The target is a putative AsnC-family transcriptional regulator from Thermoproteota.

Target sequence: MVDEVDLRIIDKLLRNARSTYSEIAREIGLSDVAVMKRVRKLEQEGVIKKYTAIVDPWKLGYGKVSITGVNVQPDKLFNVIEELKKRDYVKHLVVTSGDHNVIALILARSSEEMIRIHDEISRLDGVVKVYPAIVSDIIKDEMRI

Starting minibinder sequence: QSKSFDEFLARFRESRRSGRMDKFLSREFLERFARNYRDRIEYLRSLGDPNNDENIRYKELLIRYAEELLEELQ

Computed backbone of the complex, before any changes:
């Protein structure tokens, strides 16, 4: 499905999503049209899901960042996942097989707001325990292949 | 003791009929979820620690719930 030329295009976009088809074409030795066709196919097939920016949450005024684990009663897990998806303060949410059923990236403007958020999550029906983990720094947040 | 899950399952069936199926609960997700929990159970059993027995039973329940949702996607 994805060939070596596709992987090179994806690598360029992962390094700089603002790269133009012309810039990518020049770097990998293809025509602009060939790059465009490959990128459109990768988008249609869902290999490329979204274009976005990586931002510094503290510079946006989020004074507290947490990677929060949440453990849930088994029969309520999918309900709790649905509820967490609705919360604006949950910016990233994953389901895992490890020590926590779900892990959420939470942004808050203050320590007080973060405490309120964790209390709110702990009160969701089916939540057994909340495991806050306040982030001191994001050391690496780039996807590379 | 799965009344709460039966209620979720009923909502899941309704979402499918209405065409509003949540992308989160795809066949691909549920298969990966169940596989990852099976792999974790194999690891926990390999440790030979009976303190893990309750955690293993908990994970077995999650696999069964995922399998019930997968049956609905058939």
């Amino acid at each position: 499905m994805v060939d070596e030329v596709d992987l090179r295009i994806i690598d360029k976009l992962l390094r700089n999503a603002r790269s133009t088809y012309s810039e990518i074409a020049r770097e990998i030795g293809l025509s602009d049209v060939a790059v465009m066709k490959r990128v459109r196919k990768l988008e249609q097939e869902g290999v490329i899901k979204k274009y976005t920016a990586i931002v510094d949450p503290w510079k946006l005024g989020y004074g507290k960042v947490s990677i929060t684990g949440v453990n849930v009663q088994p029969d309520k897990l999918f309900n709790v996942i649905e509820e967490l998806k609705k919360r604006d303060y949950v910016k990233h949410l994953v389901v895992t097989s490890g020590d926590h059923n779900v892990i959420a990236l939470i942004l808050a403007r203050s320590s007080e707001e973060m405490i309120r958020i964790h209390d709110e999550i702990s009160r969701l029906d089916g939540v057994v325990k909340v495991y806050p983990a306040i982030v001191s720094d994001i050391i690496k947040d780039e996807m590379r292949i | 003791q799965s009344k709460s899950f039966d209620e979720f399952l009923a909502r899941f069936r309704e979402s499918r009929r209405s065409g509003r199926m949540d992308k989160f609960l795809s066949r691909e997700f549920l298969e990966r979820f169940a596989r990852n929990y099976r792999d974790r159970i194999e690891y926990l059993r390999s440790l030979g620690d009976p303190n893990n027995d309750e955690n293993i039973r908990y994970k077995e329940l999650l696999i069964r719930y995922a399998e019930e949702l997968l049956e609905e996607l058939q």

All structures here are computed models, and the binding outcomes are predicted from them rather than measured.

## Design 1

Are the binder swaps F24→I, Y65→N and L69→H expected to raise or lower affinity?

Result: They are expected to lower it sharply. Originally, F24 rests against target F78 and I81, Y65 against target P74 and D75, and L69 against target F78. The variant cannot be placed reliably, so lost hydrophobic packing is only a likely explanation. The starting sequence remains the working design.

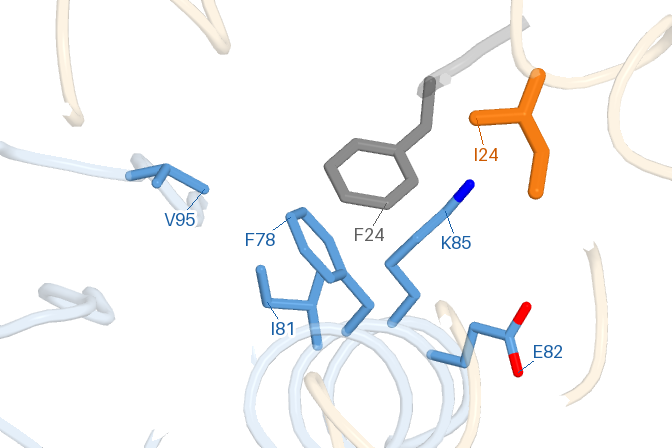
F24→I overlaid on the earlier pose near target F78, I81 and V95, with the old side chain gray, the new one orange and target residues blue. Dashes in these pictures mark polar contacts in a single prediction; the description keeps to bonds found in a majority of the models.

## Design 2

How does a binder with Q1→M, F33→I and Y58→N compare with the working design?

Result: It probably matches it, and the swaps are not kept. In helix 2, I33 retains target F78 and V95 but loses L77. In helix 3, N58 touches only target P74, giving up the tyrosine's hydrogen bonds to target V72 and N101. Position 1 makes no lasting contact either way. Those bonds may be dispensable, or new packing between binder L30 and target F78 may compensate.

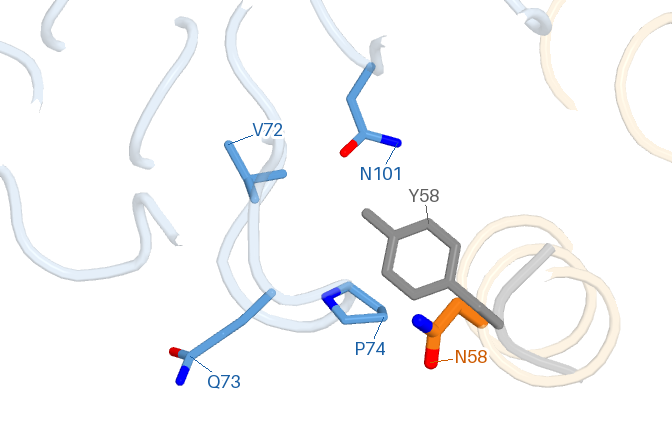
Y58→N beside target V72, Q73, P74 and N101.

## Design 3

Do F24→Y, Y37→F and D53→E undermine what the working design does well?

Result: No, the variant is predicted to keep pace, though it is not adopted. Loop residue 24 stays aromatic, holding target I81 while trading F78 for K85. Without its hydroxyl, residue 37 loses hydrogen bonds to target T96 and N101 but still meets S97, suggesting that the hydroxyl adds little. Position 53 stays off the interface.

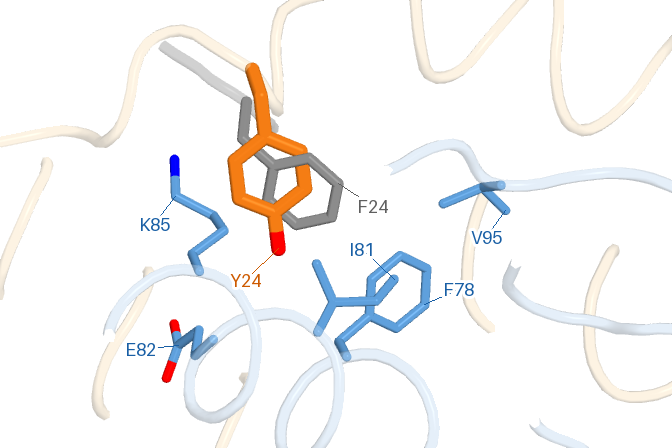
F24→Y among target F78, I81, E82 and K85.

## Design 4

After F24→V, F33→A and Y37→I, how well does the binder bind?

Result: Probably less well, so the working design stands. The swaps remove three rings that covered target L77, F78, I81 and V95 through S97. Smaller side chains plausibly cannot fill that space, but the modelled pose is too uncertain to show their contacts.

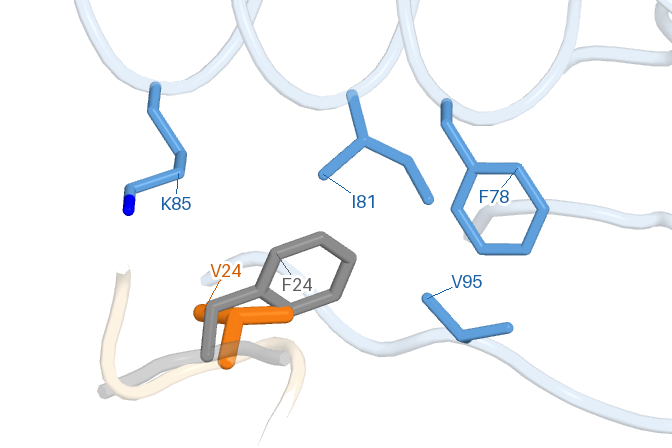
F24→V near target F78, I81, K85 and V95.

## Design 5

Would a variant with R11→K and F29→T outcompete the working design?

Result: No, it is predicted to lose, and is dropped. In helix 1, K11 preserves the salt bridge to target E82 but lacks arginine's hydrogen bond to target N79. In helix 2, the small, polar T29 no longer reaches target V95. Binder Y37 also loses its bond to target N101, and the cost cannot be assigned to either swap alone.

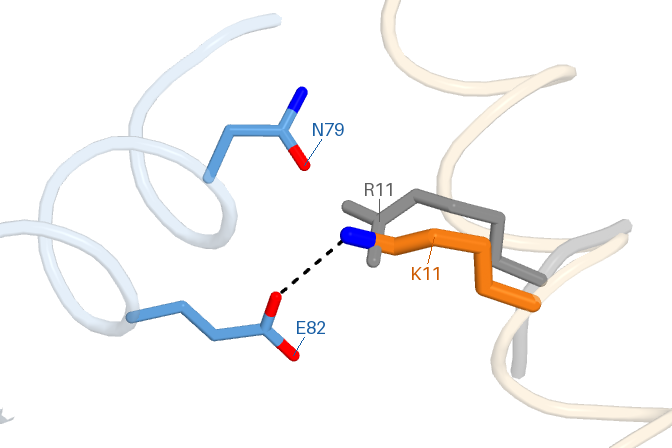
R11→K with target N79 and E82.

## Design 6

Should Q1→Y, S4→N and N36→W be expected to enhance or reduce affinity?

Result: They are expected to reduce it, and are discarded. Binder S4 sits against target D75 and K76, whereas N4 only grazes D75. W36 makes fuller contact with target S97 than asparagine did, and position 1 remains free. Despite some gains elsewhere, binder F29 loses target V95 and binder Y37 loses target T96 and N101. The added bulk may disturb the fit of both helices.

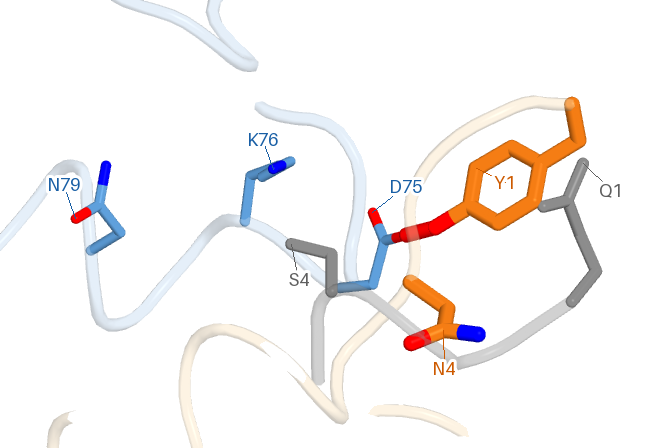
S4→N and Q1→Y with target D75, K76 and N79.

## Design 7

How does L62→M measure up against the working design?

Result: It probably outperforms it, and becomes the new working design. This helix 3 position keeps target P74 and L77 and now also reaches F78, while binder K59 gains a hydrogen bond to the backbone of target S97. The longer, flexible methionine may fit this nonpolar patch better. Binder Y37 loses both hydrogen bonds, again suggesting they are expendable.

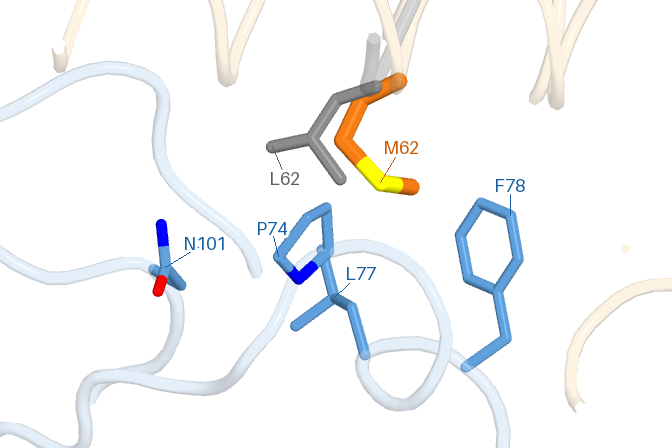
L62→M beside target P74, L77, F78 and N101.

## Design 8

Do S4→A and L25→W erode the working design's strengths?

Result: No, they are predicted to build on them, and both carry forward. A4 keeps serine's contacts with target D75 and K76. In the loop, leucine touched only target F78, while W25 also lies against target E82 and hydrogen-bonds to it. Tryptophan's broad ring and NH donor seem suited to this aromatic and acidic pair, although its effect is not isolated.

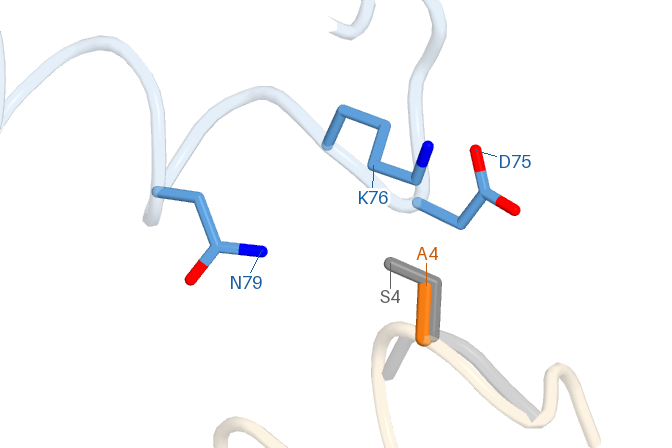
S4→A near target D75, K76 and N79.

## Design 9

With F8→I, D22→P and F24→M, how well does the binder hold the target?

Result: Probably far less well, so none is kept. F8 in helix 1 spanned target F78, N79 and E82, but I8 reaches only F78. Proline cannot form D22's salt bridge to target K85, and binder K23 now approaches the like-charged target K49. M24 adds target F78 and E82 to its I81 contact, apparently too little to compensate.

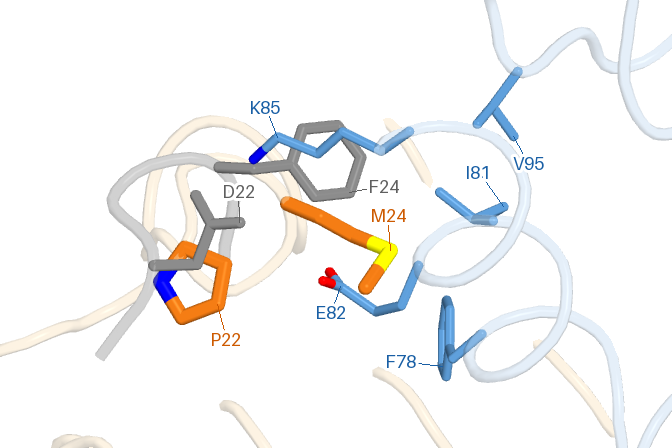
F24→M and D22→P with target F78, I81, E82 and K85.

## Design 10

Would a binder carrying A34→I and Y58→D beat the working design to the target?

Result: Yes, the prediction is that it would, and both swaps are adopted. Residue 34 has no stable target contact before or after. D58 keeps only target P74, losing V72, Q73 and N101. Elsewhere, binder D22 and F24 settle against target K85 and binder Y37 regains its bond to target T96, but binder R11 loses its salt bridge. These mixed changes do not clearly explain the gain.

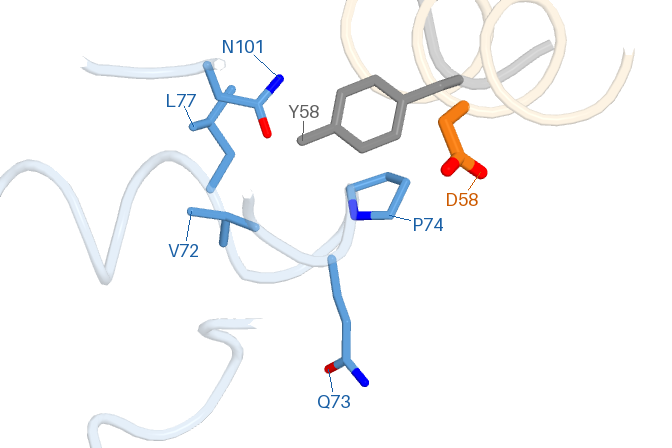
Y58→D near target V72, Q73, P74 and N101.

## Design 11

Are L30→F, N36→S and Y37→F expected to strengthen or weaken binding?

Result: They are expected to strengthen it, and all three helix 2 swaps join the working design. F30 reaches target F78, where leucine had no lasting contact. S36 hydrogen-bonds to target S97, which asparagine only brushed. F37 gives up its bond to the backbone of target T96 but still covers T96 and S97. Binder F29 now meets target F78 too, so both ring burial and the new polar bonds may contribute.

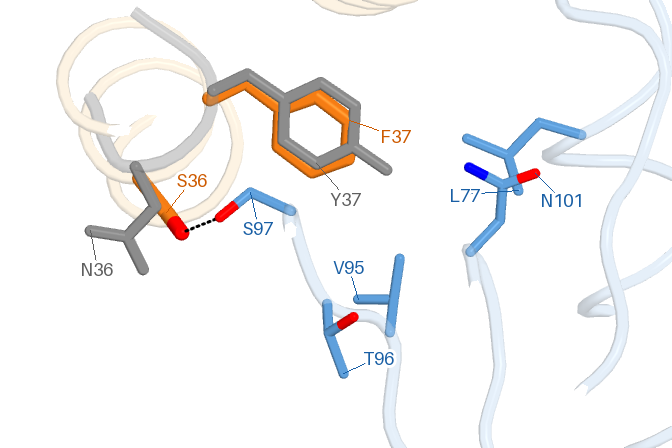
Y37→F and N36→S beside target V95, T96, S97 and N101.

## Design 12

How does a variant with R16→H and M62→Y fare against the working design?

Result: It probably underperforms, and is set aside. Position 16 stays clear of the target. Y62 keeps methionine's contacts with target P74 and L77 and adds hydrogen bonds to V72 and N101, while binder D58 loses target P74. The rigid ring may crowd a site that accepts leucine and favors methionine, despite the extra bonds.

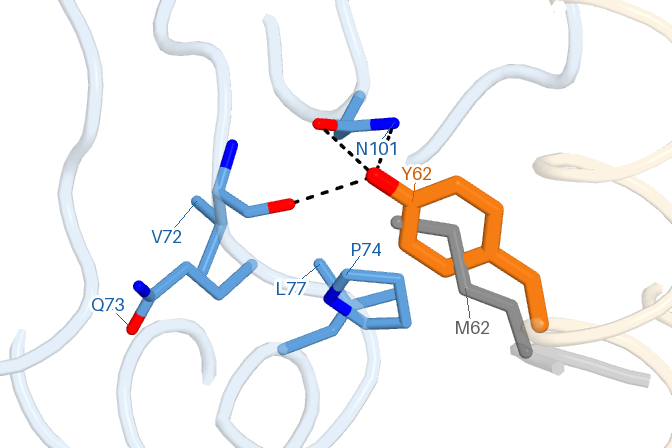
M62→Y among target V72, P74, L77 and N101.

## Design 13

Do F29→D, F30→D and F37→M compromise the working design?

Result: Yes, they are predicted to undermine it severely, and are rejected. The three rings covered target F78, V95, T96 and S97, and none of their replacements holds a steady contact. The binder shifts, and its D22 loses the salt bridge to target K85. Aspartates are costly to bury against nonpolar residues, which likely contributes.

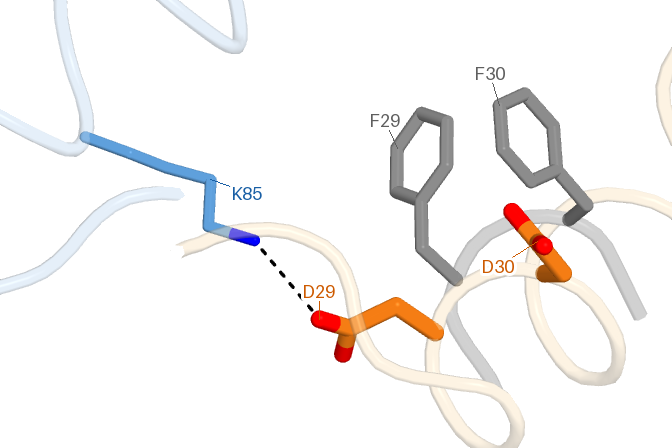
F29→D and F30→D with target K85, the old binder overlaid on the new pose.

## Design 14

After D22→Q and A66→M, how tightly does the binder bind?

Result: Probably much less tightly, leaving the working design unchanged. Neutral Q22 only skims target E82 and K85, replacing a salt bridge to K85. In helix 3, M66 touches target F78 as alanine did, but binder F29 and F33 lose that ring. Lost charge pairing, crowding or both could be responsible.

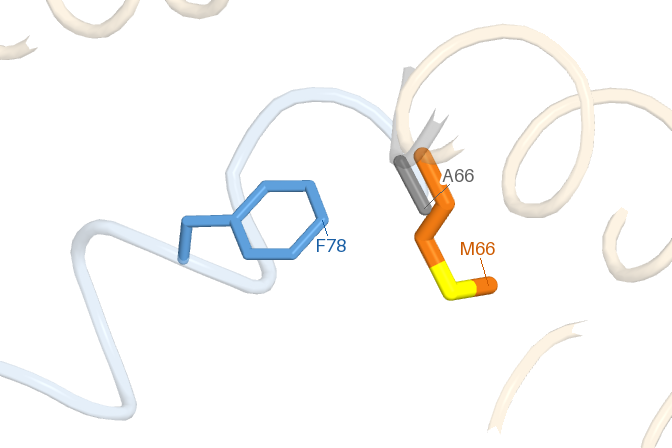
A66→M next to target F78.

## Design 15

Would the D49→R variant outcompete the working design?

Result: Plausibly not; they are predicted to be evenly matched, and D49 stays. Neither side chain at this loop position engages the target, which may be why reversing the charge matters little.

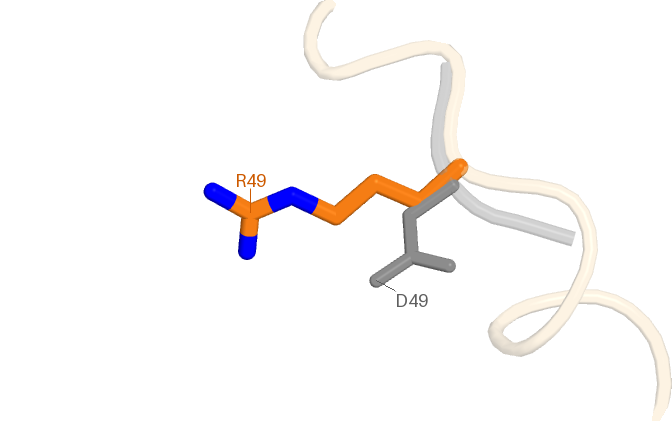
D49→R, with no target residue near enough to draw.

## Design 16

Are R40→H and K59→F expected to increase or decrease affinity?

Result: They are expected to decrease it, and neither is kept. H40 hydrogen-bonds to target S97 but forfeits arginine's salt bridge to target D99. F59 leans on target S97 without lysine's bonds to the S97 and G98 backbone, and binder S36 and W25 each lose a hydrogen bond. This acidic target loop seems to prefer long, positive side chains.

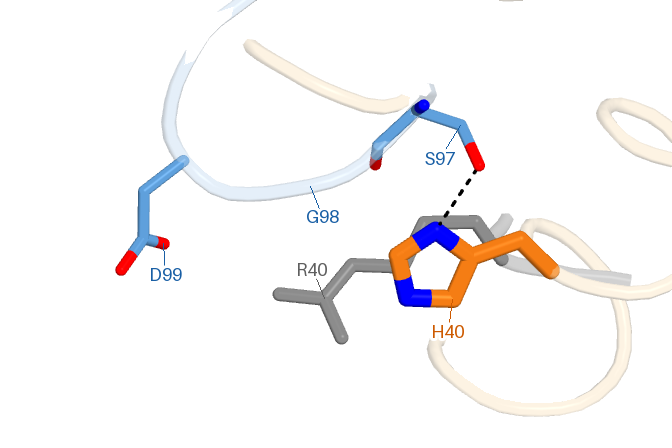
R40→H beside target S97, G98 and D99.

## What the predictions favor

Design 11 is the best overall and is predicted to bind far better than the start. It carries S4→A, L25→W, L30→F, A34→I, N36→S, Y37→F, Y58→D and L62→M.

Final sequence: QSKAFDEFLARFRESRRSGRMDKFWSREFFERFIRSFRDRIEYLRSLGDPNNDENIRDKELMIRYAEELLEELQ

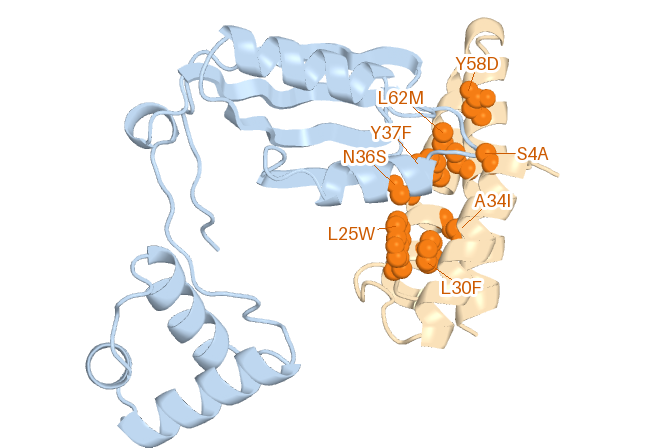
The final complex, with the target pale blue, the binder pale orange and side chains that differ from the start as orange spheres.

The predictions favor a hydrophobic shell around target F78 and nearby L77, I81 and V95, built from binder aromatics at 8, 24, 25, 29, 30 and 33, with A66 and L69 alongside. Near target P74, they favor a flexible methionine at binder position 62, accompanied by Y65, while position 58 needs no ring.

At the polar edges, they favor binder D22 opposite target K85, R11 opposite target N79, and positive R40 and K59 along target S97 to D99. Small residues suit binder positions 4 and 36, and the ring at 37 needs no hydroxyl.

Since most swaps came in groups, the cautions are inferences: avoid stripping several rings at once, placing acids against the hydrophobic patch, removing the charges at binder positions 22, 40 and 59, or adding bulk at 4, 62 and 66.